# Changes to a minibinder against Euglena ribosomal protein uS9c

The target is the small ribosomal subunit protein uS9c from Euglena.

Target sequence: MKLNSIEVIGKRKSSIAKIILFLPKDGGGEILINGEKAFNYLQNNLRTLKVVCSPFELLNINNYKVHAYVKGGGLSGQADAIKLAISKSLSVFIEKEDKKKLKVNGFLTRNSLCKERRKYGLKKARKAPQFSKR

Starting binder: DEEEELTEEERAFVAAIRARVRELMAEYGLDIDDYWVAVMYDADTDRAEFLEELEDAIKELAAQQ

All structures and effects on binding here are computational predictions, not measurements.

## Step 1: Y41F

Y41, on the binder's strand, rests against target V8, I9, G10 and K11. With Y41F, the predicted interaction gains strength over the starting design, and the variant becomes the template, the best design so far and the base for further changes. F41 keeps V8, I9 and G10 and adds backbone hydrogen bonds to I9 and K11. Losing the hydroxyl may help the strand settle in this background.

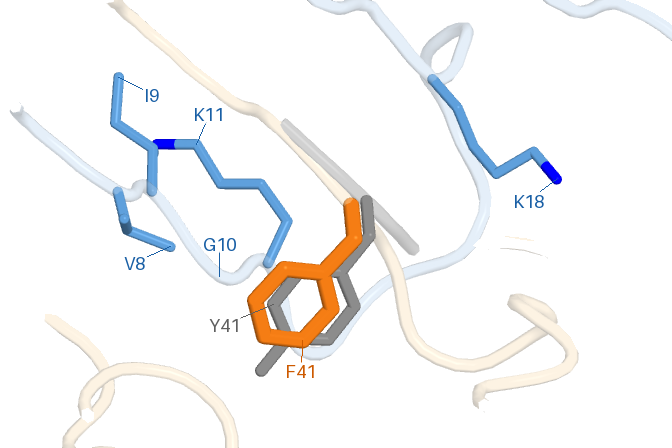
Y41F, with the old side chain in gray, the new in orange, and target V8, I9, G10 and K11 in blue. These views use one predicted model apiece and draw its polar contacts as dashes; the discussion ignores those that don't recur across predictions.

## Step 2: E3Y and E60Y

Binder loop residue E3 has no steady target contact, while E60 in helix 2 touches target H67. In the double variant, the modelled interaction is strengthened, and both changes enter the template. Y3 only grazes target K11, but Y60 lies against E30, L32 and H67 and hydrogen-bonds to E30. Binder E2 also gains a salt bridge to K11. Replacing an acid near E30 with a hydrogen-bonding ring plausibly helps, though neither change is tested alone.

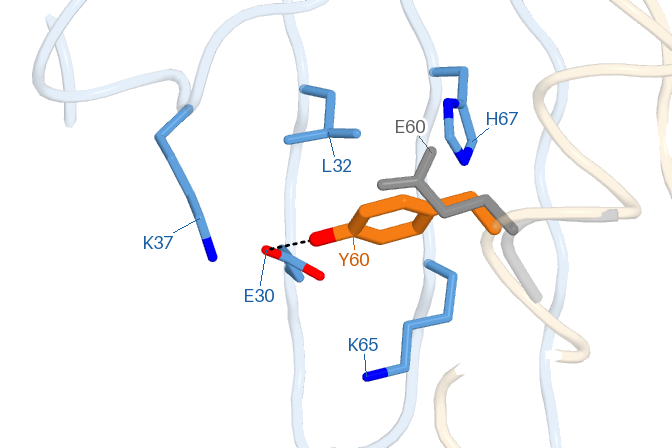
E60Y beside target E30, L32 and H67.

## Step 3: T45V

T45, in a binder loop, sits against target K18. One would expect the T45V variant to bind far more weakly than the template. V45 hardly reaches K18. Valine is about the size of threonine, so the hydroxyl may be what suits this spot beside a lysine.

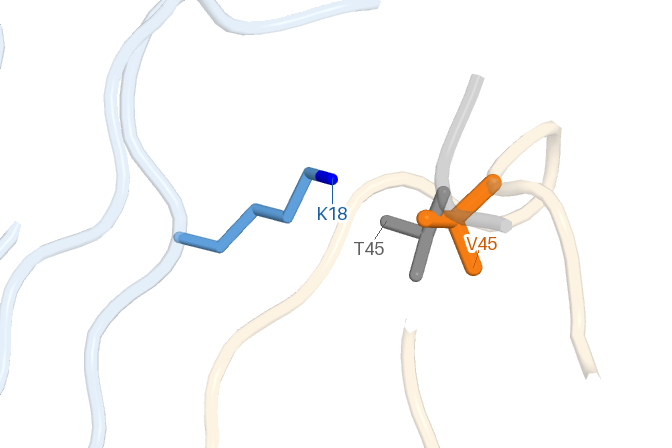
T45V beside target K18.

## Step 4: V21I and L61F

Binder V21 in helix 1 touches target I6, and L61 in helix 2 touches F22 and K65. The variant's predicted interaction loses much strength against the template. I21 still meets I6, and F61 adds target V66 and H67. Either larger side chain could crowd an already filled space, but their effects cannot be separated.

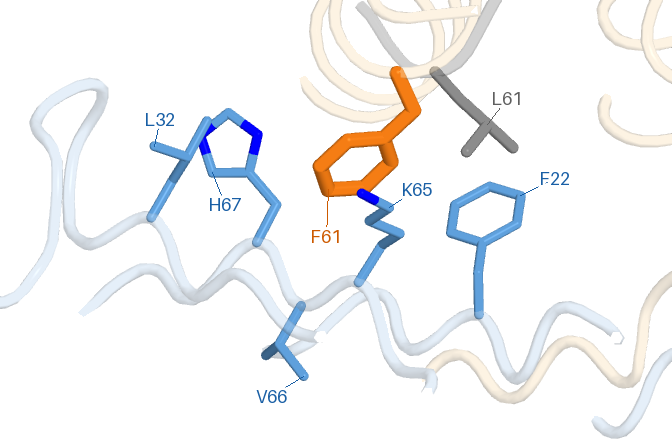
L61F among target F22, K65, V66 and H67.

## Step 5: D1T

D1, at the binder's N-terminus, only brushes target K13. In the D1T variant, the computed interaction is greatly weakened. T1 has no steady contact, the binder shifts, and its E2 loses the salt bridge to target K11. An acidic terminus may suit this basic stretch, though so faint a contact hardly explains the size of the drop.

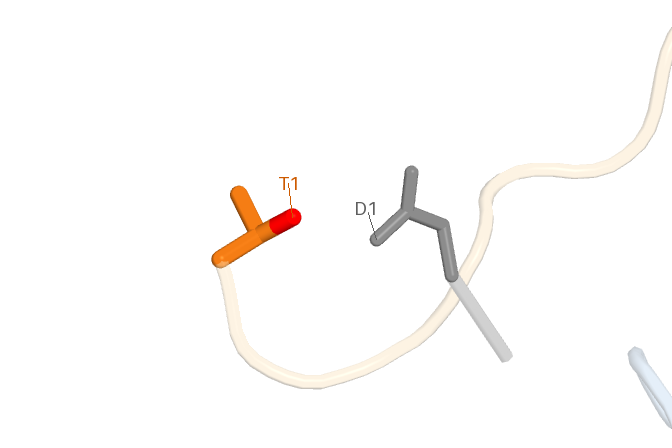
D1T, with the old binder laid onto the new pose and no target residue near enough to draw.

## Step 6: V37I

On the binder's strand, V37 makes backbone hydrogen bonds to target S5 and E7 and nestles against I6 and F22. The V37I variant is expected to bind much more weakly than the template. I37 keeps all these contacts, while binder D34 loses its packing and salt bridge with target K25. The extra carbon may strain a snug fit.

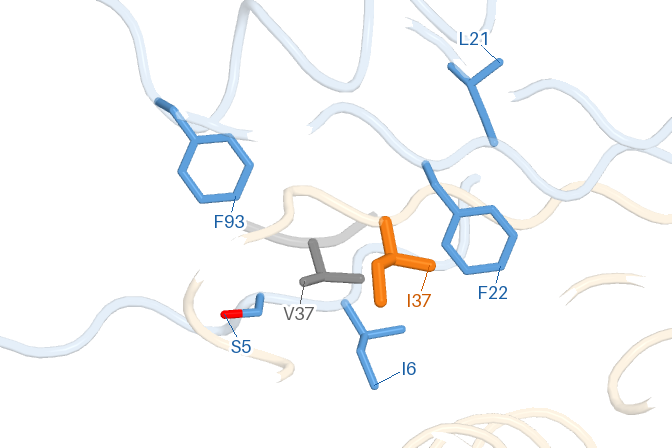
V37I near target S5, I6 and F22.

## Step 7: F41M

Binder F41 covers target V8, I9 and G10, with backbone bonds to I9 and K11. With F41M, the modelled interaction loses considerable strength against the template. M41 retains only the V8 packing and the I9 bond. A flexible chain probably covers this glycine-containing surface less well than a flat ring.

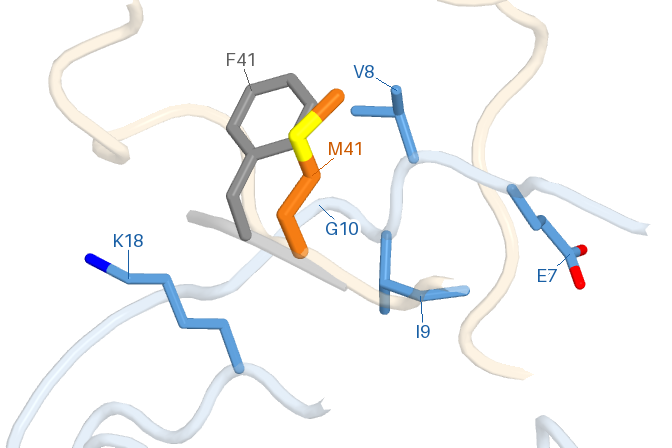
F41M beside target V8, I9 and G10.

## Step 8: R18I and F41K

Binder R18 in helix 1 leans on target I6, and F41 lies over V8 through G10. In this variant, the predicted interaction is sharply weakened. The binder cannot be placed reliably, so its new contacts are unknown. Losing the ring is a plausible cause, given F41M, but R18I may contribute.

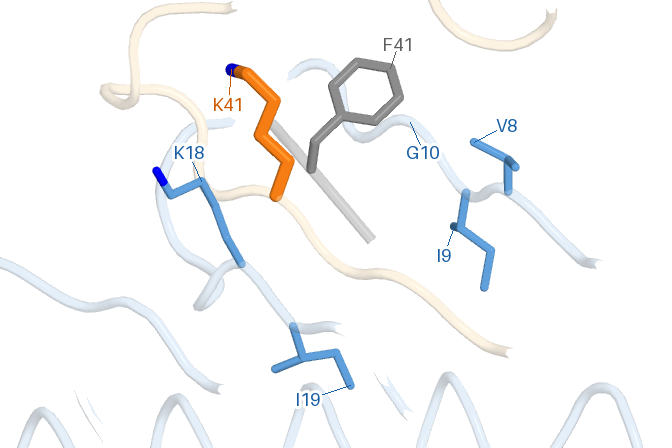
F41K laid onto the earlier design's pose, near target V8, I9 and G10.

## Step 9: V39I

V39, midway along the binder's strand, forms backbone bonds with target E7 and I9. One would expect V39I to bind far less tightly than the template. I39 keeps both bonds and adds packing on target V8 and I20, while binder R18 loses I6 and D44 loses its bond to S14. As at position 37, added bulk may disturb the fit elsewhere.

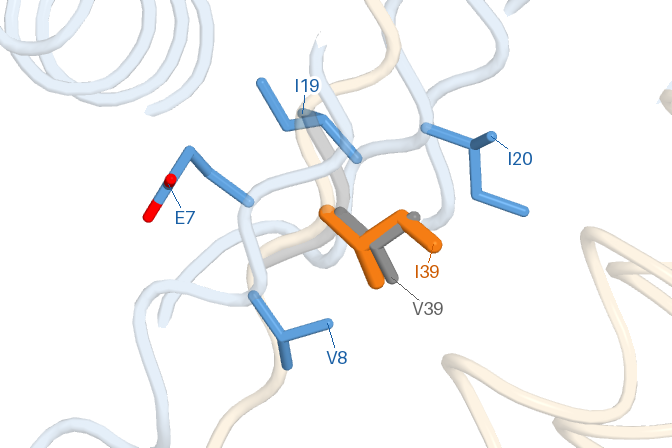
V39I among target E7, V8, I19 and I20.

## Step 10: D33T and A38I

Binder loop residue D33 hydrogen-bonds to target N4, and strand residue A38 touches L21 and F93, with a backbone bond to L21. The variant's computed interaction falls well below the template's in strength. T33 leaves N4 and only skims target K25, while I38 adds I9, L23 and S89. The lost polar bond or crowding at 38 could each be responsible.

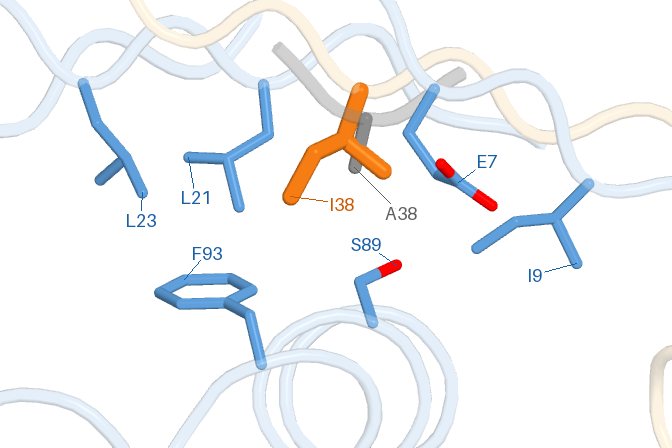
A38I among target I9, L21, L23, S89 and F93.

## Step 11: W36L

W36, on the binder's strand, contacts target L3, L23 and F93 and bonds to the backbone of L23. In the W36L variant, the modelled interaction is greatly weakened. The binder moves, and L36 meets L3, S89 and F93, its backbone bond switching to F22. Tryptophan's broad ring probably helps hold the strand in register.

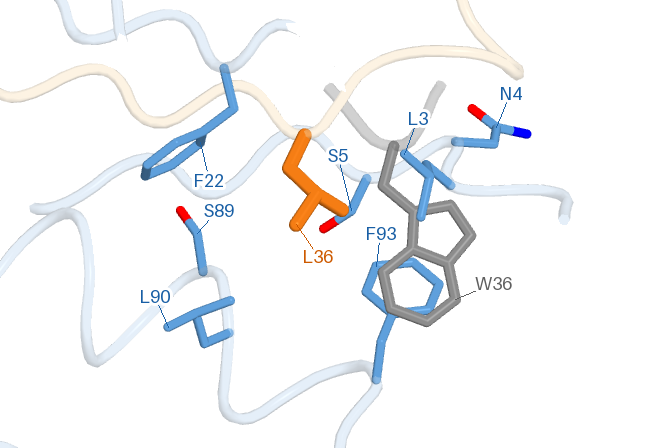
W36L near target L3, F22, S89 and F93.

## Step 12: M40W

Binder strand residue M40 touches target I9, K11, I16, A85 and K88, with a backbone bond to I19. The M40W variant is expected to bind more weakly than the template. W40 keeps most contacts, trading packing on I16 for I19, while binder D33 loses target N4. The rigid ring may fit less easily than a flexible chain.

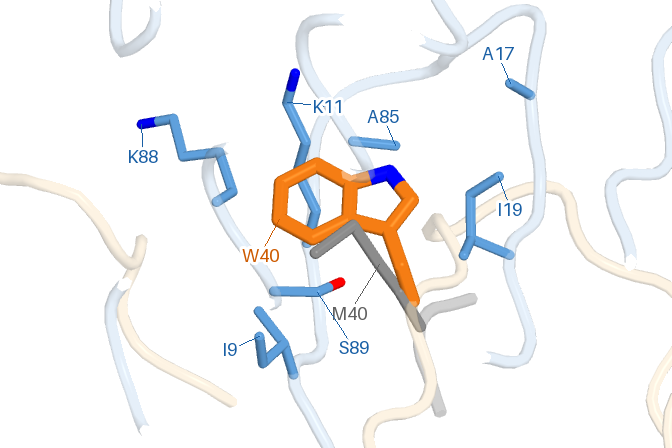
M40W among target I9, K11, I19, A85 and K88.

## Step 13: L61I

Binder L61 lies against target F22 and K65. With L61I, the predicted interaction loses much strength against the template. I61 gives up both partners and touches H67 instead. Branching nearer the backbone probably spoils the reach to F22, and it also suits a helix less well.

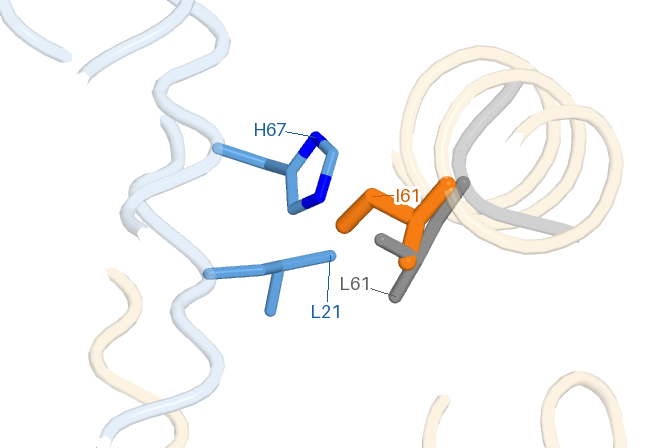
L61I near target L21 and H67, with the old binder laid onto the new pose.

## Step 14: F41Y

Binder F41, lying across target V8, I9 and G10, returns to tyrosine. In the F41Y variant, the computed interaction is roughly preserved, and the template keeps F41. Y41 makes the same packing and backbone bonds. The ring therefore seems to be what matters, and the benefit of removing the hydroxyl in step 1 apparently depends on the surrounding sequence.

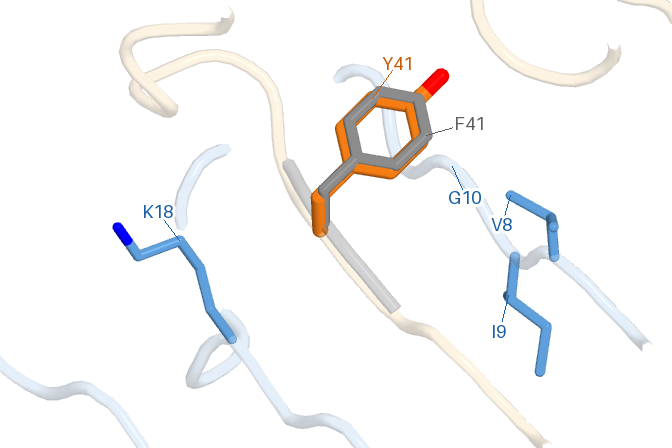
F41Y beside target V8, I9 and G10.

## Step 15: M40Q

Binder M40 reaches target I9, K11 and I16 as well as helix residues A85 and K88. One would expect M40Q to bind about as tightly as the template, which keeps M40. Q40 retains I9, K11, A85 and the I19 backbone bond, and hydrogen-bonds to S89 and the backbone of A85. These bonds may offset the lost packing. The salt bridge from binder E2 to K11 disappears here too, so its loss alone is unlikely to explain the drops in other steps.

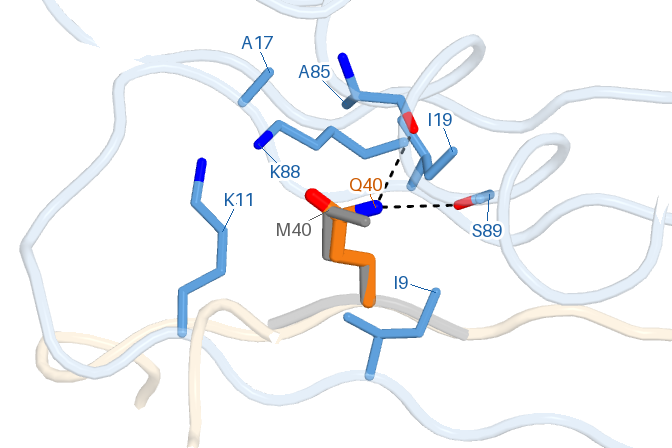
M40Q among target I9, K11, A85 and S89.

## Step 16: F50Y and L61E

In binder helix 2, F50 touches target K18 and I20, and L61 touches F22 and K65. The variant's modelled interaction loses a great deal of strength against the template. Both positions keep their partners, while Y50 adds a hydrogen bond to the backbone of target I19 and E61 adds one to H67. Shielding polar groups from water may cost more than these bonds repay, though neither change is isolated.

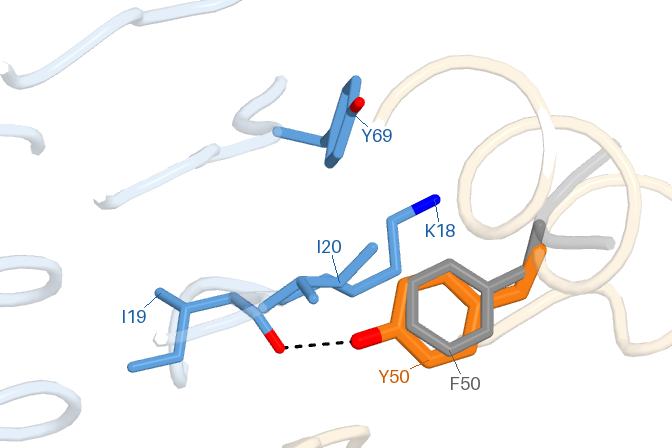
F50Y beside target K18, I19, I20 and Y69.

## Step 17: L61H

Binder L61, the neighbour of target F22 and K65, becomes histidine. In the L61H variant, the predicted interaction is severely weakened. H61 touches P24 and K65 but loses F22, the binder shifts, and helix 1 loses contacts with target I6 and V8. A polar ring seems a poor substitute for leucine against F22.

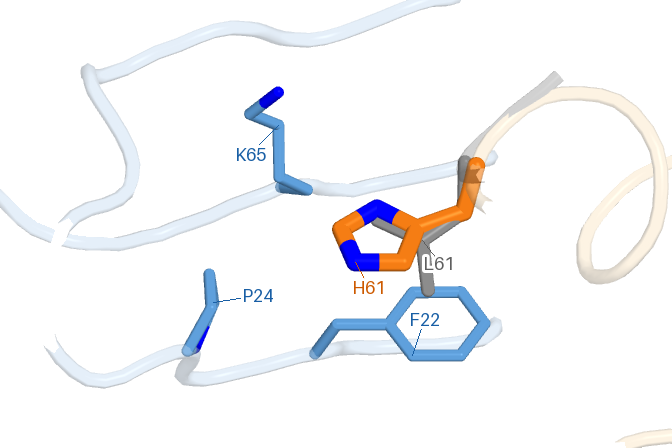
L61H near target F22, P24 and K65.

## The resulting design

The best design is the template from step 2, carrying E3Y, Y41F and E60Y. It is predicted to bind far better than the starting binder.

Final sequence: DEYEELTEEERAFVAAIRARVRELMAEYGLDIDDYWVAVMFDADTDRAEFLEELEDAIKYLAAQQ

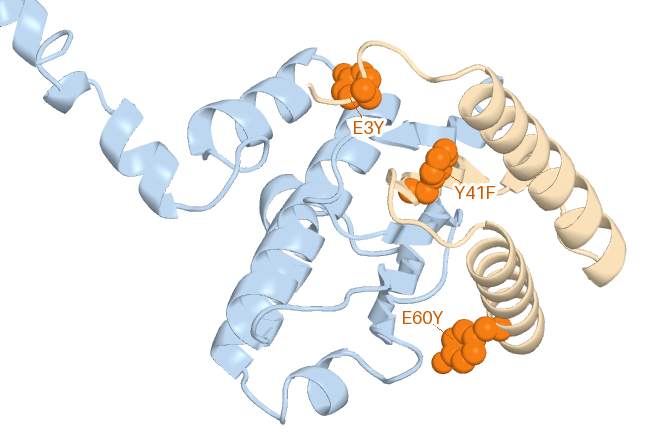
The final complex, with the target pale blue, the binder pale orange, and the side chains from E3Y, Y41F and E60Y as orange spheres.

## What this target wants

The predictions favor a binder strand, residues 36 to 41, whose backbone pairs with target S5 to K11 on one side and I19 to L23 on the other. Along it they favor tryptophan at 36, valine rather than isoleucine at 37 and 39, and phenylalanine or tyrosine at 41. Position 40 accepts flexible methionine or glutamine better than tryptophan. Alanine at 38 has support only from a paired change.

Beyond the strand, they favor binder D1, T45 beside target K18, and L61 against target F22. Binder Y60 near target E30 looks useful, though it shares the credit with Y3. The predictions argue against enlarging the strand's valines, removing its rings at 36 and 41, or replacing L61, even when a change brings new contacts.